The target was an HTH tetR-type domain-containing protein from Steroidobacteraceae.

Target sequence: MARPIIASDEEILQAAHRVLDRRGPDAFSIAEVAAEAGLSRATIILRFRSTSALKLTLLTQVVQHFAAAIAQVPKPKGGDGLLHIAAFIGTHLHSRESSAKFFARYNANLQDPELTDLEHKRGKILLDAISAVMPKVAIEHDAAVRAFLSQLTGNIIAWLATDDQDSRRYLVLRTRDWLQLAGIRFSEELVKEFTAGSTAPIKKTSASTPARSAPRAKRRSN

Starting minibinder sequence: MLTPEERRRRLLAELVDAAERLIAALRDGSLAERKRALRAFLSVVARIRDRDELRSILEEIKDVVGDSDEFDEVVELAEEMADED

All structures and binding effects described here were computed, and none was measured.

The first variant carried two replacements, L to R at position 26 and L to I at position 77. With both in the binder, affinity for the target was predicted to fall sharply. In the starting design, L26 on helix 1 lay against target I45 and R49, and L77 on helix 4 against target A42 and I45. The variant could not be placed reliably. Arginine may have been repelled by target R49, or the branched isoleucine may have fitted poorly, but the effects could not be separated. The starting design remained the template, the best design so far and the base for further replacements.

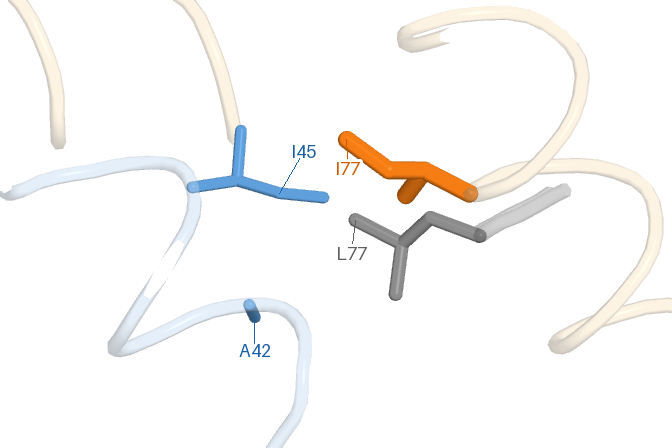
L to I at position 77, laid onto the earlier design's pose, with the old side chain gray, the new one orange and target A42 and I45 blue. In every panel, a dashed line is a polar contact in that particular model; the discussion ignores those that don't recur across predictions.

Next came V to L at position 74, on helix 4. This variant's affinity was estimated to be higher than that of the template. Neither valine nor leucine kept a steady contact with the target here, so the contacts did not explain the gain. The longer side chain may have helped seat its helix. L74 was carried forward.

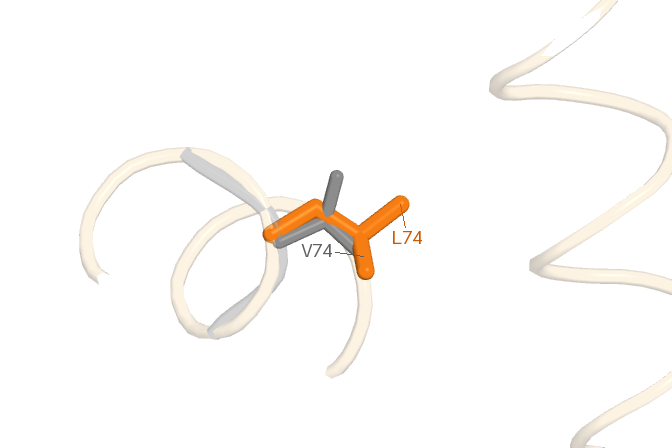
V to L at position 74, with no target residue near enough to be drawn.

The short version for L to W at position 38: much worse binding expected. L38, on helix 2, had made a hydrophobic contact with target L46, and with tryptophan no dependable bound arrangement emerged. The rigid indole ring was probably too bulky for the space that leucine filled. The template kept L38.

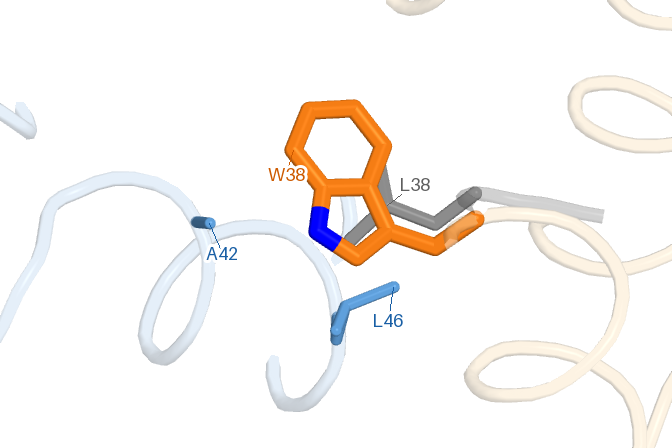
L to W at position 38, with target A42 and L46.

According to the prediction, the variant with R to N at position 27 bound about as well as the template. R27, on helix 1, had only grazed target R49, whereas asparagine formed a hydrogen bond to it. Such a bond may gain little if it merely takes the place of bonds to water. The replacement was not kept.

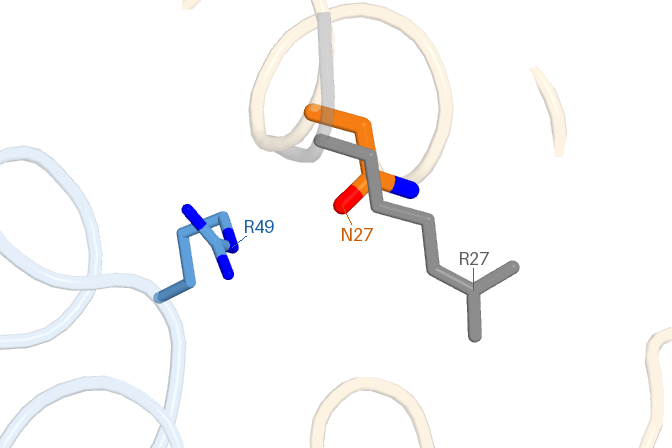
R to N at position 27, with target R49.

When the binder carried E to K at position 70, its predicted affinity fell steeply. E70, on helix 4, had rested against target R49 and formed a salt bridge with it. The lysine variant had no well-defined position on the target. Reversing the charge presumably turned an attraction into a repulsion, and E70 stayed.

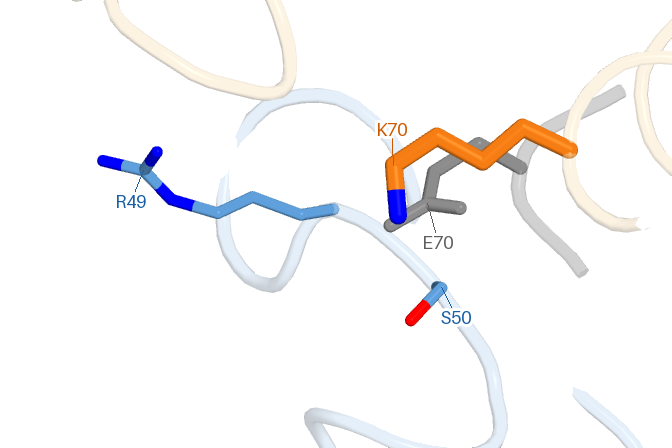
E to K at position 70, with target R49 and S50.

Another variant combined R to K at position 27 with E to Q at position 76. Its affinity was estimated to be lower than the template's. R27 had been only marginally in contact with target R49, while E76, on helix 4, had formed a salt bridge with target R41. The new complex was too uncertain for contacts to be read. Neutralizing E76 seemed the likelier cause, since lysine preserved the charge at position 27, but neither replacement was tested alone. Both were dropped.

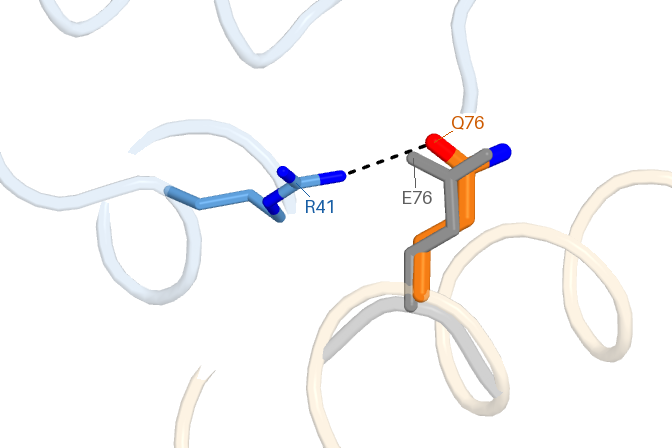
E to Q at position 76, with target R41.

In short, for E to R at position 73: far weaker binding predicted. E73, on helix 4, had nestled among target I30, I45 and S50 and made hydrogen bonds to the backbone and side chain of target T51. With arginine, the binder found no convincing placement. A carboxylate accepts hydrogen bonds, whereas arginine's longer, positive side chain donates them, so both size and chemistry probably clashed with this site. The template was unchanged.

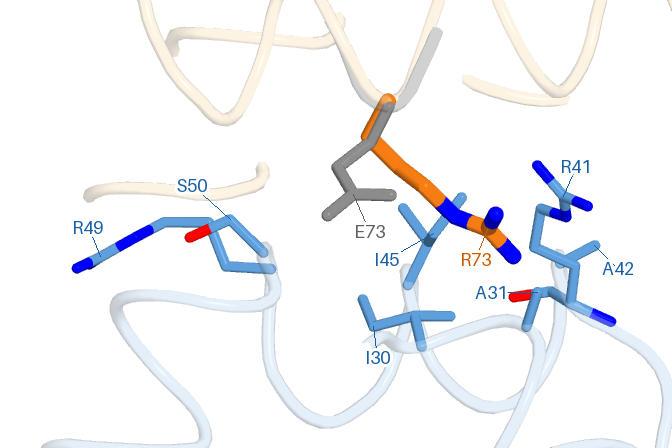
E to R at position 73, laid onto the earlier design's pose, with target residues including I30, R41, I45, R49 and S50.

According to the prediction, the variant with D to S at position 69 and E to I at position 80 bound far worse than the template. Both positions lay on helix 4, where D69 had touched and hydrogen-bonded to target S52, and E80 had just brushed target R41. No trustworthy complex was obtained. The pair removed negative charge from a helix facing target arginines, which may have mattered, though this variant could not show which replacement was responsible. It was set aside.

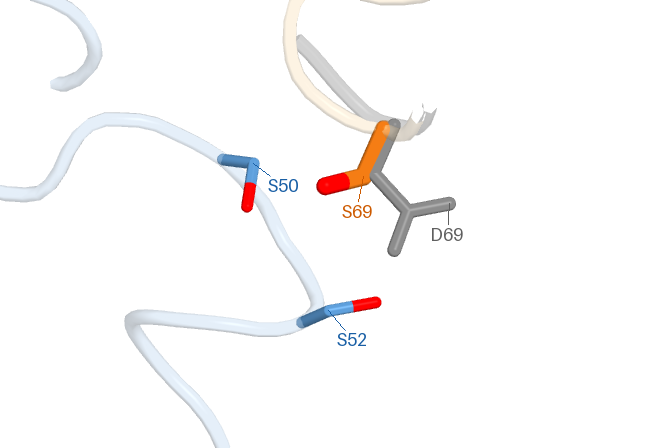
D to S at position 69, laid onto the earlier design's pose, with target S50 and S52.

With L to M at position 38, the binder's affinity was predicted to rise. Leucine had reached only target L46, but methionine contacted target A42 and I45 as well. Elsewhere, binder E80 came to rest against target R41. A slender, flexible side chain could apparently follow this hydrophobic surface in a way that tryptophan could not. M38 joined L74 in the template.

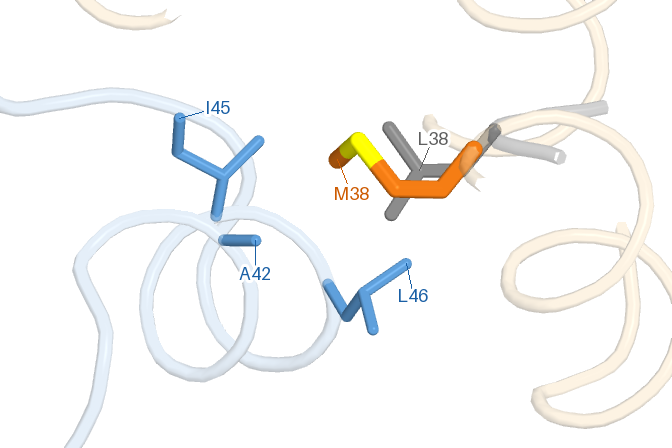
L to M at position 38, with target A42, I45 and L46.

The affinity of the variant with E to Y at position 76 and L to Y at position 77 was estimated to be far below the template's. E76 had been salt-bridged to target R41, and L77 had fitted against target R41, A42 and I45. With the tyrosines, the binding geometry was left unresolved. The lost charge, crowding by the aromatic rings, or both could have been responsible. Neither replacement was retained.

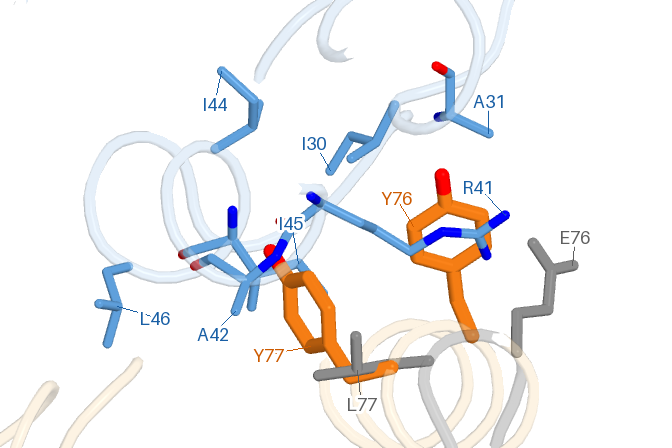
E to Y at position 76 and L to Y at position 77, laid onto the earlier design's pose, with target residues including R41, A42 and I45.

The short version for R to K at position 51 together with E to D at position 73: better binding expected. Binder position 51, on helix 3, had no persistent target contact with either residue. D73 kept the hydrogen bonds to the backbone and side chain of target T51 and the contact with target I45, but in this model no longer leaned on target I30 or S50. Binder E80 also lost its close packing with target R41.

The contacts thus offered no clear reason for the gain. The shorter aspartate may have made the same bonds with less flexibility to give up, although an indirect effect of K51 could not be excluded. Both entered the template.

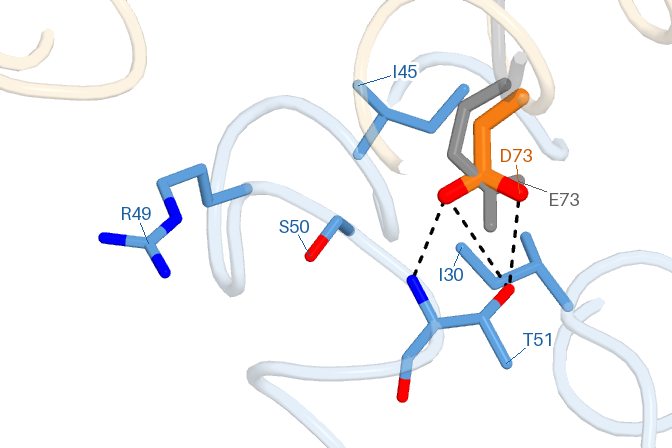
E to D at position 73, with target I30, I45, R49, S50 and T51.

As modelled, the variant with E to Q at position 80 bound much worse than the template. In the current template, E80 formed a salt bridge with target R41. Glutamine still lay against that arginine but had no charge to pair with it, and the salt bridge from binder E76 to target R41 disappeared too. Because glutamine is nearly the size of glutamate, the result pointed to charge as the important property. E80 was retained.

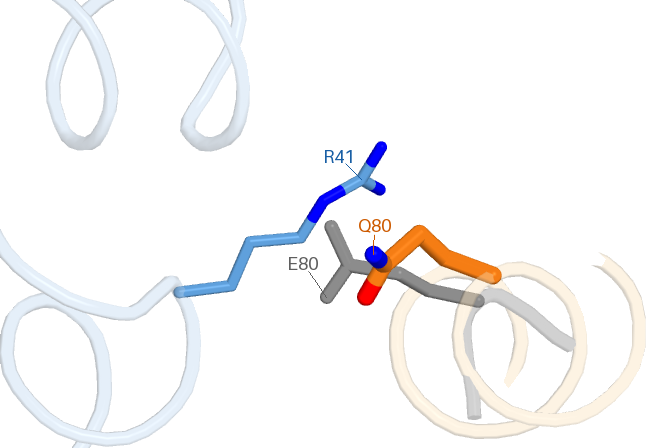
E to Q at position 80, with target R41.

When the binder carried V to H at position 16 and K to V at position 35, its predicted affinity held roughly steady. Position 16, on helix 1, made no lasting contact with the target before or after. At position 35, on helix 2, valine only skimmed target L46, as lysine had in the template. Both sites seemed peripheral to the interface, and the template stayed as it was.

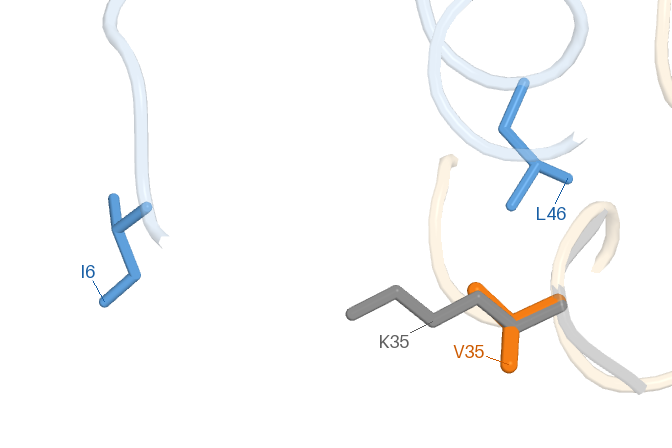
K to V at position 35, with target I6 and L46.

The next variant paired K to E at position 35 with D to S at position 69. Its affinity was estimated to be higher than that of the template. E35 remained at the fringe of target L46. S69 kept the contact and hydrogen bond that aspartate had made with target S52 and added hydrogen bonds to the backbone of target T51 and S52. Binder E80 also settled against target R41 again.

The small hydroxyl side chain may have approached the backbone more easily, although the charge reversal at position 35 could also have contributed. S69 had earlier appeared alongside I80 in a variant that fared badly, which now suggested that losing E80 had been the trouble there, though the template had also changed since. E35 and S69 were both carried forward.

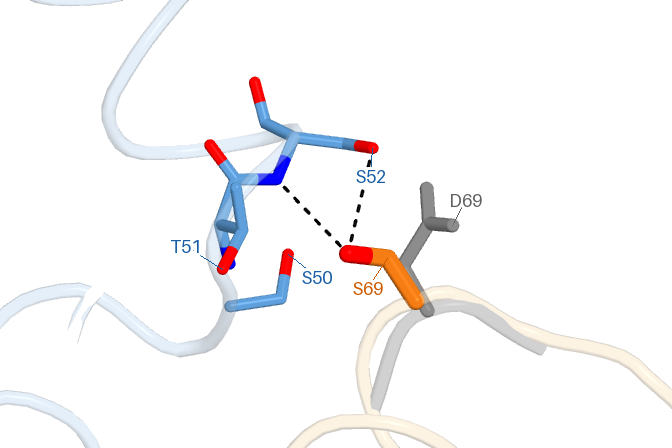
D to S at position 69, with target S50, T51 and S52.

In brief, for D to T at position 73: much poorer binding predicted. In this template, D73 touched target I30, I45 and S50 and hydrogen-bonded to both the backbone and side chain of target T51. Threonine lost the contact with target I30 and the bond to the T51 side chain. Binder S69 also lost its hydrogen bonds to target T51 and S52, bonding to target S50 instead. A new salt bridge from binder E84 to target R41 evidently did not compensate. The carboxylate seemed to support the surrounding polar network, and D73 stayed.

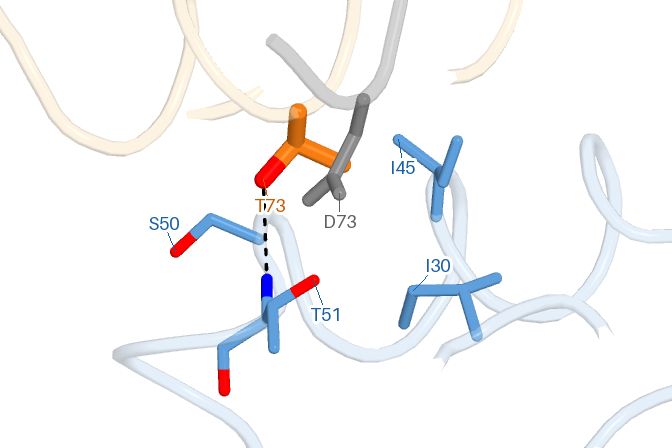
D to T at position 73, with target I30, I45, S50 and T51.

According to the prediction, the variant with D to Y at position 73 bound far worse than the template. Aspartate had been anchored to target T51, whereas the tyrosine variant gave no credible docked structure. The large, uncharged ring probably could neither fit beside target I30 and I45 nor reproduce the carboxylate's hydrogen bonds. The replacement was discarded.

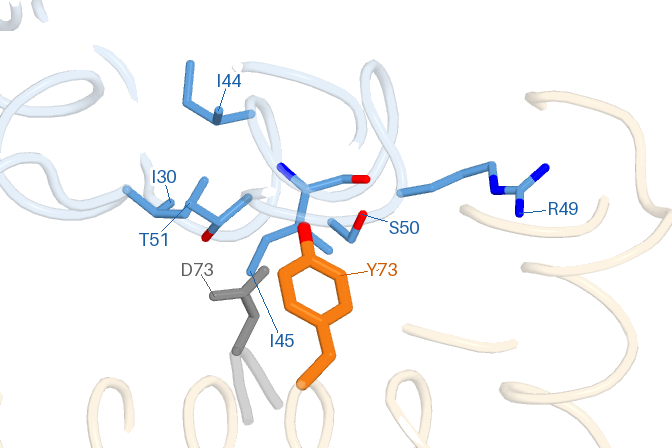
D to Y at position 73, with target I30, I44, I45, R49, S50 and T51.

The best design overall carried K to E at position 35, L to M at position 38, R to K at position 51, D to S at position 69, E to D at position 73 and V to L at position 74. It was predicted to bind far better than the starting design, and its interface was modelled with confidence.

Final sequence: MLTPEERRRRLLAELVDAAERLIAALRDGSLAERERAMRAFLSVVARIRDKDELRSILEEIKDVVGDSSEFDDLVELAEEMADED

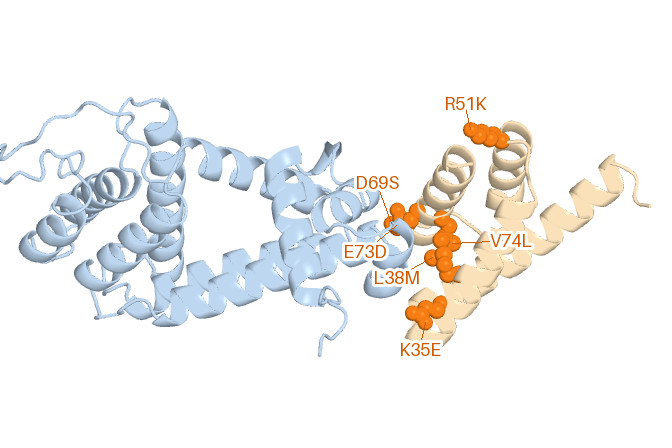
The whole final complex, with the target pale blue, the binder pale orange and the side chains that differ from the start as orange spheres.

Taken together, the predictions favored a binder that presented an acidic helix 4 to this target. E70 paired with target R49, and E76 and E80 with target R41. Position 73 called for a carboxylate to hydrogen-bond with target T51, with aspartate in the best design and glutamate also making those bonds. Nearby, a small polar serine at position 69 reached the backbone of target T51 and S52, although its benefit was seen only together with E35.

The predictions also favored medium-sized nonpolar side chains over the target patch of A42, I45 and L46. These were binder L26, the flexible M38, L77 and L74, which touched target I45 in the final model. Binder R34, never varied, added a hydrogen bond to the backbone of target L46. The changes to avoid were a reversed charge at position 70, loss of the acid at position 73 or 80, and a large aromatic ring at position 38 or 73. Arginine at position 26, neutral residues at position 76, and isoleucine or tyrosine at position 77 were also disfavored, though only as parts of paired replacements.